# Shaping a minibinder against a NodB homology domain

The starting design is a 75-residue minibinder that rests two helices and its C-terminal tail against a NodB homology domain-containing protein from Herpotrichiellaceae.

Target sequence: MSVDPRGEEGQIVYGQPIRNCYVPKTIALTYDDGPSQNTDELLDILDEAGAKATFFITGNSNGKGPIDTTRKWTDVIKRMVQEGHQIASHTWSHDNMDEVGSQARRLDMAQNERALANILGKYPAYMRPPYLQCSNHTGCLSDMRDLGYHVISYAFDSGDWMDPDNFTAMAERVDQALESGDEQGSRMLLIQHDTVRTSAIDLTKYILDVVSQRGWKGSYQVCSARRKDSLTCC

Starting binder sequence: LDVLKEMKEELKKAKTKEEKKKVAKRYLHKLMDLVKQNINIDKELAKIYKKQYLEAKEYWLKEFGDEDKEVFEAP

Predicted starting complex, target first:
């Protein structure tokens, strides 16, 4: 293994997936596939708790309608930014980025950028690949670097997509993750999905309560691995 | 709709282990999407797709074992 001098202290690392928060006792609440019919209520919950999250937005997946021409999605995305949340890209189509060619991959990312710019006047520097599939051998990581995107993975999977009605199982997974004895490693880059109501609403409430009880610096936005170089970082 | 039937038909066309992995991965991810699409709209249909996903996962584990376990990561 070689150390890349460019990726040392204070730099945002490109070409490598970011899998965890690096500030001890920090959790990043992140939500994929939104906006959805659950998102306004989720935003209410976050606002009441004074919490911030990261939303990995798809442009037009699962038949929801394009985010920049569907008024309810445009309004919710503007609300996310107005209320201080981080917007990140989850691709336009939610296609597997390792299964498409480089040109198609780049065009898909550009379409989501354009849609987000139409809504917000800017576009994100972070993306999470659908199915977490963005590897070096397909050229996906290289394409993301060239396009200026940090690739975000996760440290902790809520399990919400597989067993969407099972709040107890999701809460148990959170409890187990939080009971780690390693205070220097007690950090969670969590993945949830807006489209799963039990996760977006019920699990979020539970996490905010437990994190508050433990005195964690909860609900920070995703940042680079080695140093905070944005306004809000985990 | 029987997505497993489609997967089995595509697997008959695949001639190499890598081609079979590509087909199986594509259908596992398609089934993940179908579960997500239906969990808040038609819970019975979501259960049908979840069952098909679990059968496709069983196929993967039987044919490829622990290879490329990231295929089962969150969509």
């Amino acid at each position: 293994m070689s150390v890349d001098p460019r990726g040392e202290e204070g730099q945002i690392v490109y070409g490598q997936p970011i899998r965890n928060c690096y500030v001890p006792k920090t959790i990043a609440l992140t939500y994929d596939d939104g906006p959805s019919q659950n998102t306004d209520e989720l935003l209410d919950i976050l606002d009441e708790a004074g919490a911030k999250a990261t939303f990995f937005i798809t442009g037009n997946s699962n038949g929801k309608g394009p985010i920049d021409t569907t008024r309810k999605w445009t309004d919710v995305i503007k609300r996310m930014v107005q209320e201080g949340h981080q917007i990140a890209s989850h691709t336009w189509s939610h296609d597997n980025m390792d299964e498409v060619g480089s040109q198609a991959r780049r065009l898909d990312m550009a379409q989501n950028e354009r849609a987000l710019a139409n809504i917000l006047g800017k576009y994100p520097a972070y993306m999470r690949p659908p199915y977490l599939q963005c590897s070096n051998h397909t050229g996906c990581l290289s394409d993301m670097r060239d396009l200026g995107y940090h690739v975000i993975s996760y440290a902790f999977d809520s399990g919400d997509w597989m067993d969407p009605d099972n709040f107890t199982a999701m809460a148990e997974r959170v409890d187990q993750a939080l009971e780690s004895g390693d205070e220097q490693g007690s950090r969670m880059l969590l993945i949830q999905h807006d489209t799963v109501r039990t996760s977006a609403i019920d699990l979020t409430k539970y996490i905010l309560d437990v994190v508050s009880q433990r005195g964690w610096k909860g609900s920070y936005q995703v940042c680079s691995a080695r140093r905070k170089d944005s306004l809000t970082c985990c | 709709l029987d997505v497993l039937k489609e997967m089995k038909e595509e697997l008959k066309k695949a001639k190499t282990k890598e081609e079979k992995k590509k087909v199986a991965k594509r259908y596992l991810h398609k089934l993940m999407d179908l579960v997500k699409q239906n969990i808040n709209i038609d819970k019975e249909l979501a259960k049908i797709y979840k069952k098909q996903y679990l059968e496709a996962k069983e196929y993967w584990l039987k044919e490829f074992g622990d290879e490329d376990k990231e295929v089962f990561e969150a969509p």

The binder's helix 2 lies across the target's Y131 and W161 and offers K36 to the target's D33. Helix 3 meets target residues 161 to 165, while the tail touches L132, Y154, Y131 and W161.

Every structure and binding effect described here is predicted by computation, not measured. Each step makes substitutions in the template, the best design so far, and is compared with it.

## Helices 2 and 3 and the loop between them

What does K36->R do in the binder's helix 2? It is predicted to be tolerated, with no real change, so the template stays. Arginine keeps lysine's salt bridge to the target's D33 and packs against H94 instead of W161. Binder K25 also gains a hydrogen bond to the target's Q133.

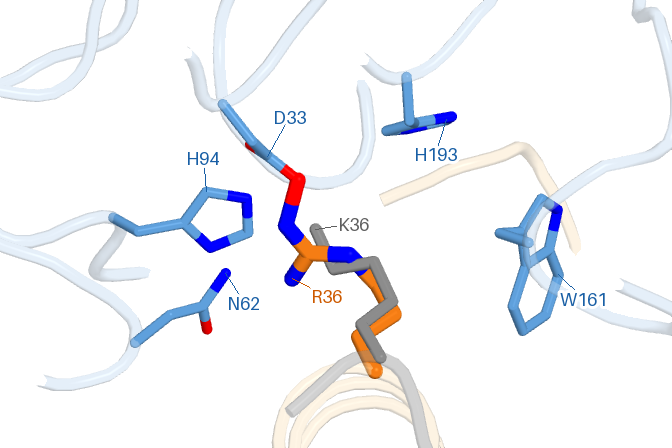
K36->R is shown near target D33, H94 and W161, with the old side chain gray, the new one orange and target residues blue. Here and below, any dashes link polar atoms that lie close in one sampled model; the description keeps to bonds found in a majority of the models.

How does I41->R, in the binder's connecting loop, fare? This too is predicted to be tolerated, and the template is unchanged. Neither side chain touches the target steadily, which probably explains why adding a charge matters so little. The K25 hydrogen bond appears again.

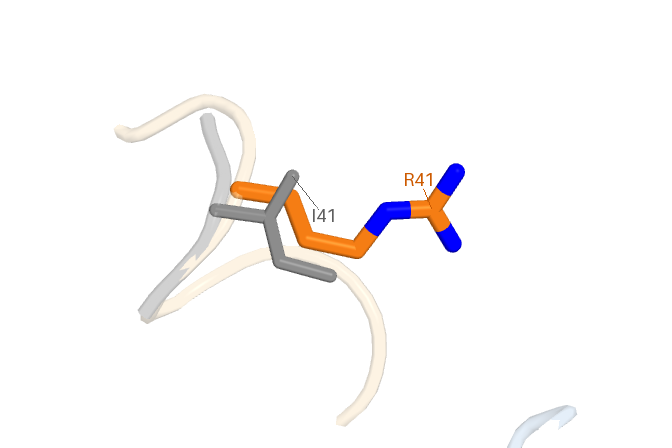
I41->R is shown with no target residue close enough to draw.

What about A46->M in helix 3? The substitution is predicted to be advantageous and enters the template. Alanine makes no steady contact, whereas the longer, nonpolar methionine reaches the ring of the target's P164. That packing is the likely benefit, since the K25 bond, also present here, brought no gain in the earlier steps.

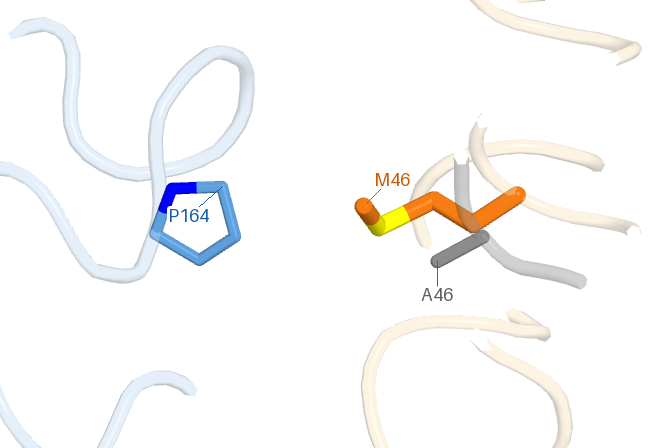
A46->M is shown beside target P164.

## The tail and the site around the target's D33

What happens with D42->N in the connecting loop and E73->T in the tail? The pair is predicted to be tolerated, without displacing the template. Binder position 42 stays off the target, and threonine packs against L132 and Y154 as glutamate does, suggesting that this contact needs no charge.

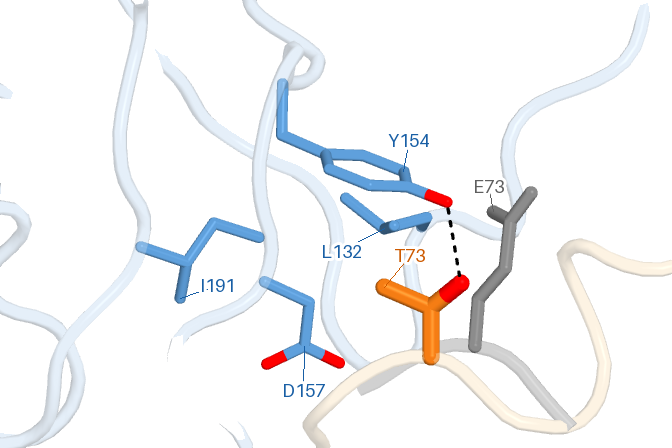
E73->T is shown among target L132, Y154, D157 and I191.

How do D33->S, K36->R and Q37->E act together in the binder's helix 2? They are predicted to be advantageous, and all three are carried forward. Serine gives up the aspartate's hydrogen bond to the target's Y131. Arginine keeps the salt bridge to the target's D33 and the hydrogen bond that lysine makes to H94 in this template, and adds one to S61. E37 packs against the target's N62 and makes a backbone hydrogen bond with it.

Arginine's broad guanidinium group suits several partners at once, but K36->R alone was neutral, so the gain may depend on its new neighbors.

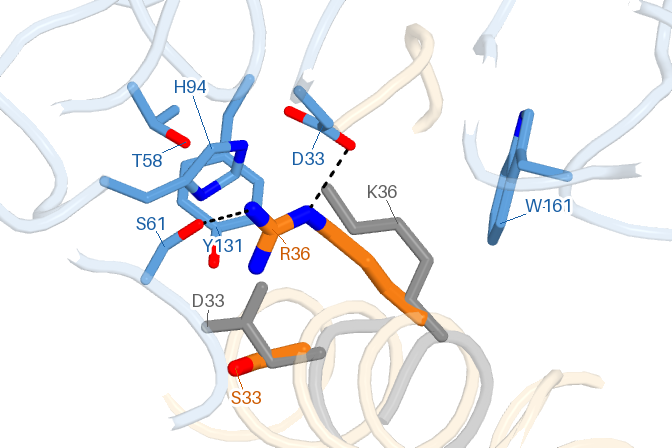
K36->R and D33->S are shown near target D33, S61, H94 and Y131.

What follows from Y53->W in helix 3 with E73->I in the tail? The prediction is severely damaging, and both are discarded. In the template, Y53 lies against the target's W161 and M162, and E73 against L132 and Y154. The variant cannot be placed reliably on the target. Tryptophan may be too bulky, but neither substitution is tested alone.

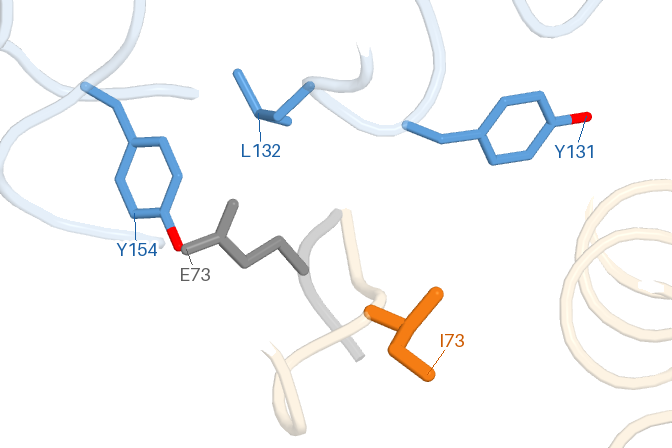
E73->I, overlaid on the template's pose, is shown near target Y131, L132 and Y154.

What does R36->S do on its own? It is predicted to be severely damaging, so arginine stays. Serine only grazes the target's W161, and the salt bridge to D33 and hydrogen bonds to S61 and H94 vanish. Binder K25 and E37 lose their hydrogen bonds too. A short, neutral side chain apparently cannot reach into this polar site or answer its negative charge.

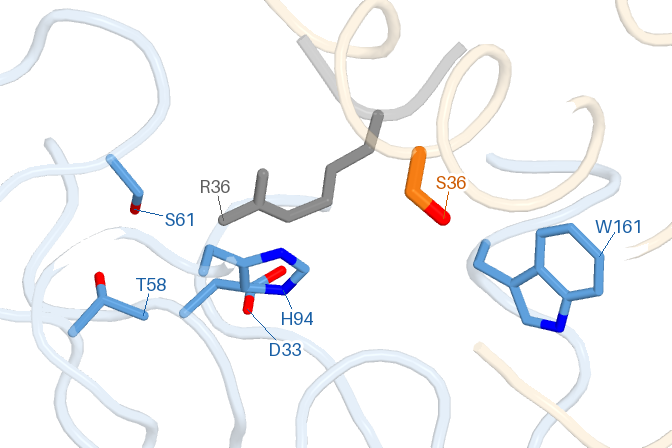
R36->S is shown with target D33, S61, H94 and W161.

How does the binder respond to K25->R and E37->Q in helix 2, plus F72->I in the tail? The set is predicted to be damaging and is dropped. R25 loses lysine's hydrogen bond to the target's Q133, Q37 merely brushes N62, and I72 loses a faint contact with W161. Binder R36 also lets go of S61, and E73 of L132 and Y154. New packing on W161 and Y131 seems not to compensate, though no single substitution can be blamed.

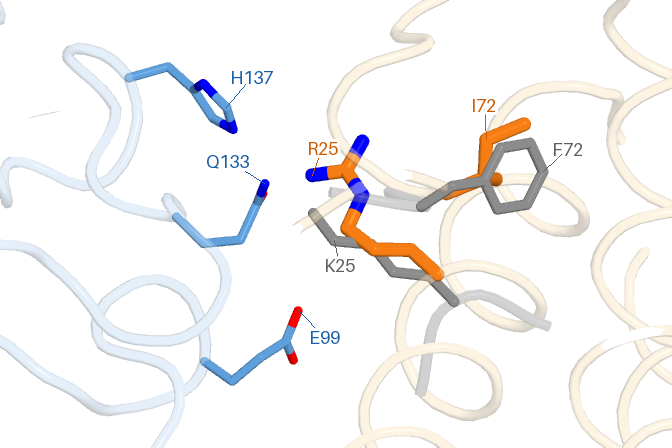
K25->R and F72->I are shown with target E99, Q133 and H137.

What is the effect of P75->E at the binder's tip? It is predicted to be severely damaging and is not kept. Proline packs against the target's aromatic Y131 and W161, while the glutamate variant has no dependable pose. A flexible, charged side chain is probably a poor replacement for a rigid, nonpolar ring here.

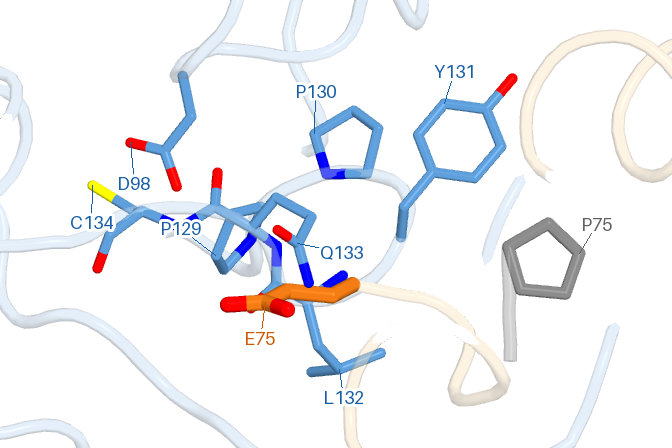
P75->E, overlaid on the template's pose, is shown near target P130, Y131 and L132.

What about E37->D in helix 2 with E73->Q in the tail? Both together are predicted to be tolerated, leaving the template as it is. D37 still packs against the target's N62, though without the backbone hydrogen bond, and Q73 still meets L132 and Y154. Again, position 73 seems not to need its charge.

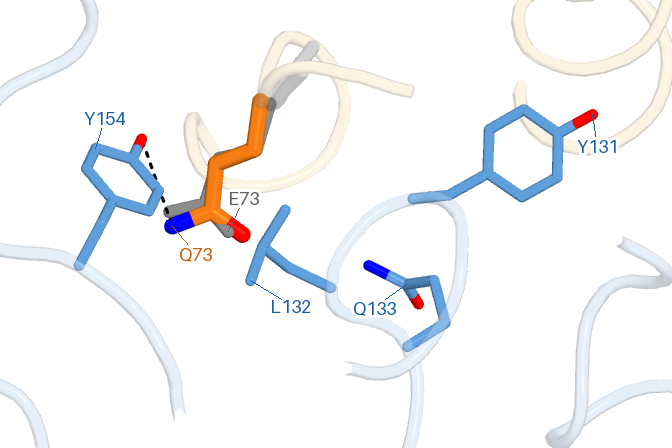
E73->Q is shown near target Y131, L132, Q133 and Y154.

## Around the target's W161 and Y131

What comes of V35->I in helix 2 together with I41->R? The combination is predicted to be advantageous and becomes the template. Isoleucine's extra carbon turns a glancing touch on the target's W161 into nonpolar packing, while R41 makes no steady contact. Binder R36 gains a hydrogen bond to N62 as E37 loses its hold there. Since I41->R was neutral earlier, I35 is the likelier contributor, though it is not tested alone.

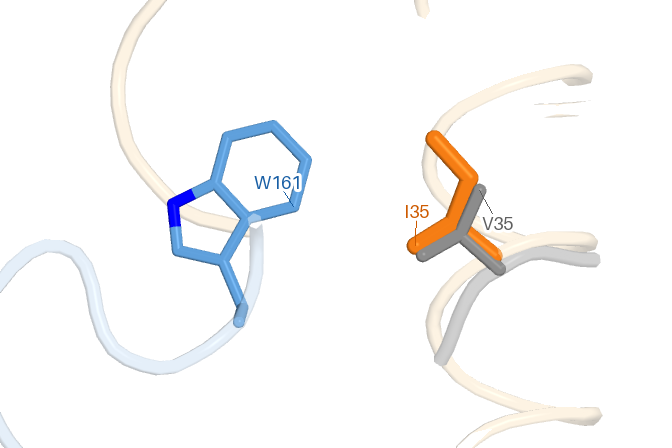
V35->I is shown beside target W161.

How do R36->V and E37->D fare in helix 2? They are predicted to be severely damaging, and neither is kept. Valine can form neither arginine's salt bridge to the target's D33 nor its hydrogen bonds to S61, N62 and H94. Position 37 only skims N62 either way. As E37->D was tolerated in an earlier pair, losing arginine is the probable cause.

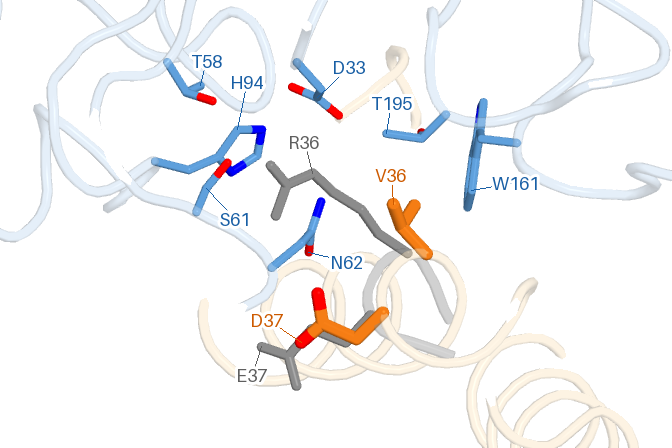
R36->V and E37->D are shown near target D33, S61, N62 and H94.

What happens when M32->Q and R36->K in helix 2 join E73->T in the tail? The result is predicted to be damaging, so the template stands. Lysine keeps the salt bridge to the target's D33 but none of arginine's hydrogen bonds. The polar Q32 keeps W161 but loses Y131, and T73 keeps Y154 but loses L132. Other contacts shift in both directions. Charge alone may fall short at position 36, although these effects cannot be separated.

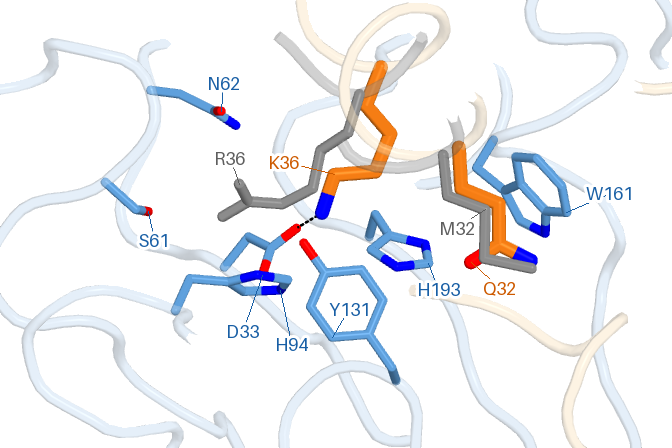
R36->K and M32->Q are shown with target D33, H94, Y131 and W161.

What do K43->Y and Y53->I in helix 3 do alongside E73->F? This set is predicted to be severely damaging and is set aside. Y43 replaces a salt bridge to the target's D165 with a hydrogen bond, and F73 packs on Y154 but not L132. I53 still touches W161 and M162, yet binder I35 and I39 both come away from W161. The lost charge pair and looser packing may each contribute.

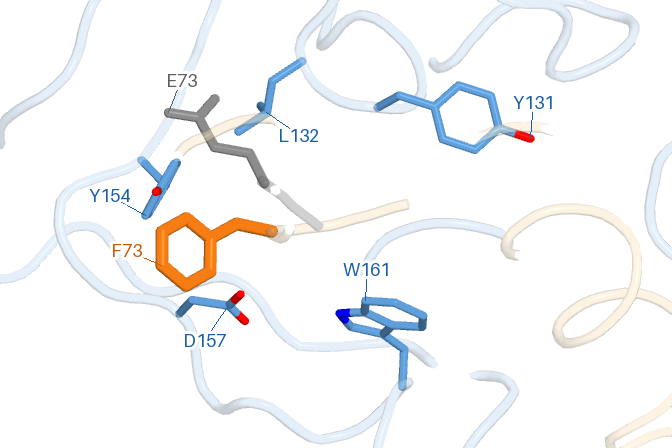
E73->F is shown near target Y131, L132, Y154 and D157.

How does Y53->F in helix 3 fare with F72->L in the tail? The pair is predicted to be advantageous, and both join the template. F53 packs against the target's W161 and M162 as tyrosine does, and L72, like phenylalanine, only grazes W161. Binder A74 gains a backbone hydrogen bond to D157 and packing on I191, while K25, E73 and P75 each lose a contact. Shedding tyrosine's hydroxyl may suit the nonpolar patch, but the contacts do not clearly explain the gain.

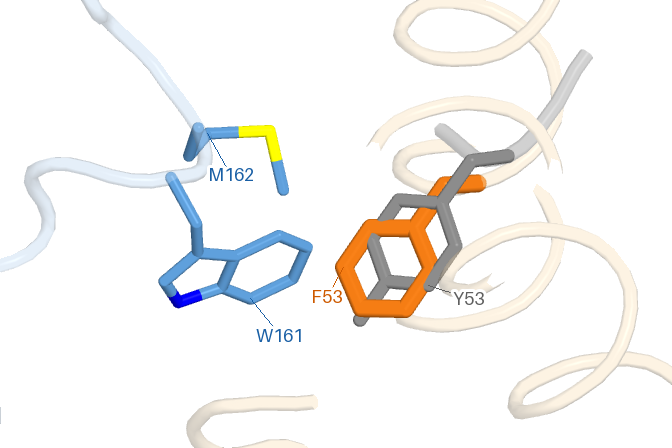
Y53->F is shown against target W161 and M162.

What does P75->T do at the tip? It is predicted to be severely damaging, and proline remains. No reliable pose emerges, even though threonine is small and uncharged. Taken with the glutamate result, this suggests that proline's ring matters, through its packing on the target's Y131 and W161, its stiffening of the backbone, or both.

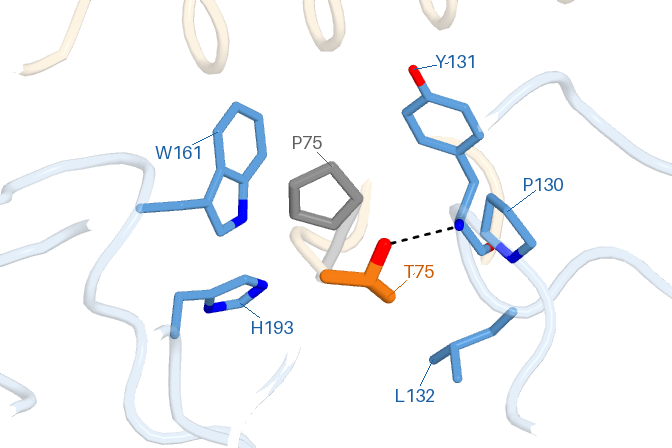
P75->T is shown among target P130, Y131, W161 and H193.

What about K50->E and F53->P in helix 3, with V71->N in the tail? The trio is predicted to be severely damaging and is rejected. The variant has no trustworthy pose, so any cause is inferred. Glutamate puts a negative charge where lysine pairs with the target's D163, and proline removes an aromatic contact and may break the helix. V71 has only a faint contact with Q133 to lose.

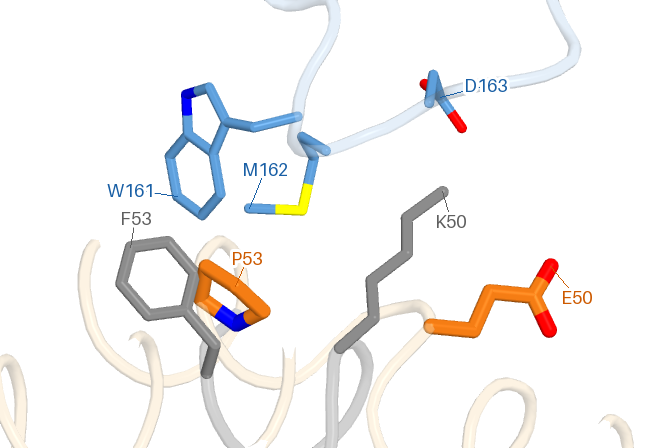
K50->E and F53->P, overlaid on the template's pose, are shown near target W161, M162 and D163.

How do K25->R, H29->Q and E37->D behave in helix 2? Together they are predicted to be damaging, and the template is retained. R25 gains a hydrogen bond to the target's Q133, but Q29 keeps only Y131, losing histidine's hydrogen bond to N96 and packing on Q133. D37 remains marginal, and binder R36 loses its bond to N62. Histidine's lost contacts are a plausible but unconfirmed cause.

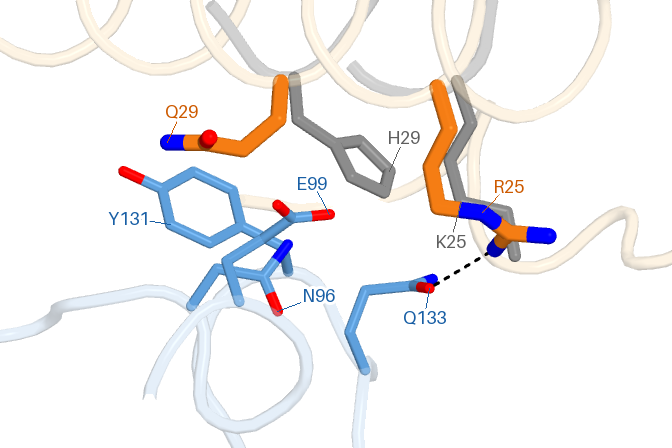
H29->Q and K25->R are shown near target N96, E99, Y131 and Q133.

## The whole interface

The best design is the template formed by Y53->F and F72->L, which also carries D33->S, V35->I, K36->R, Q37->E, I41->R and A46->M. It is predicted to be far better than the start, with a confidently modelled interface.

Final binder sequence: LDVLKEMKEELKKAKTKEEKKKVAKRYLHKLMSLIRENINRDKELMKIYKKQFLEAKEYWLKEFGDEDKEVLEAP

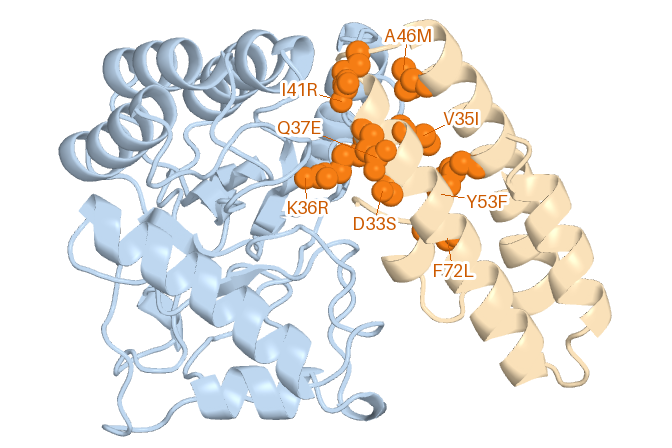
The final complex is shown with the target pale blue, the binder pale orange and the side chains that differ from the start as orange spheres.

What does this target want from a binder? The predictions favor arginine at binder position 36, pairing with the target's D33 and hydrogen bonding to S61, N62 and H94, and proline at 75 against Y131 and W161. These two have the most direct support. They also favor nonpolar side chains around the target's W161, M162 and P164, supplied by binder M32, I35, I39, M46 and F53.

On less direct evidence, they favor binder H29 facing the target's N96, and lysines at 43 and 50 facing D165 and D163. Binder positions 41 and 42 are permissive, and 73 can take threonine or glutamine. The changes to avoid are short, uncharged residues at 36, replacement of P75 and, more tentatively, loss of either lysine's charge or a large change in ring size or shape at 53.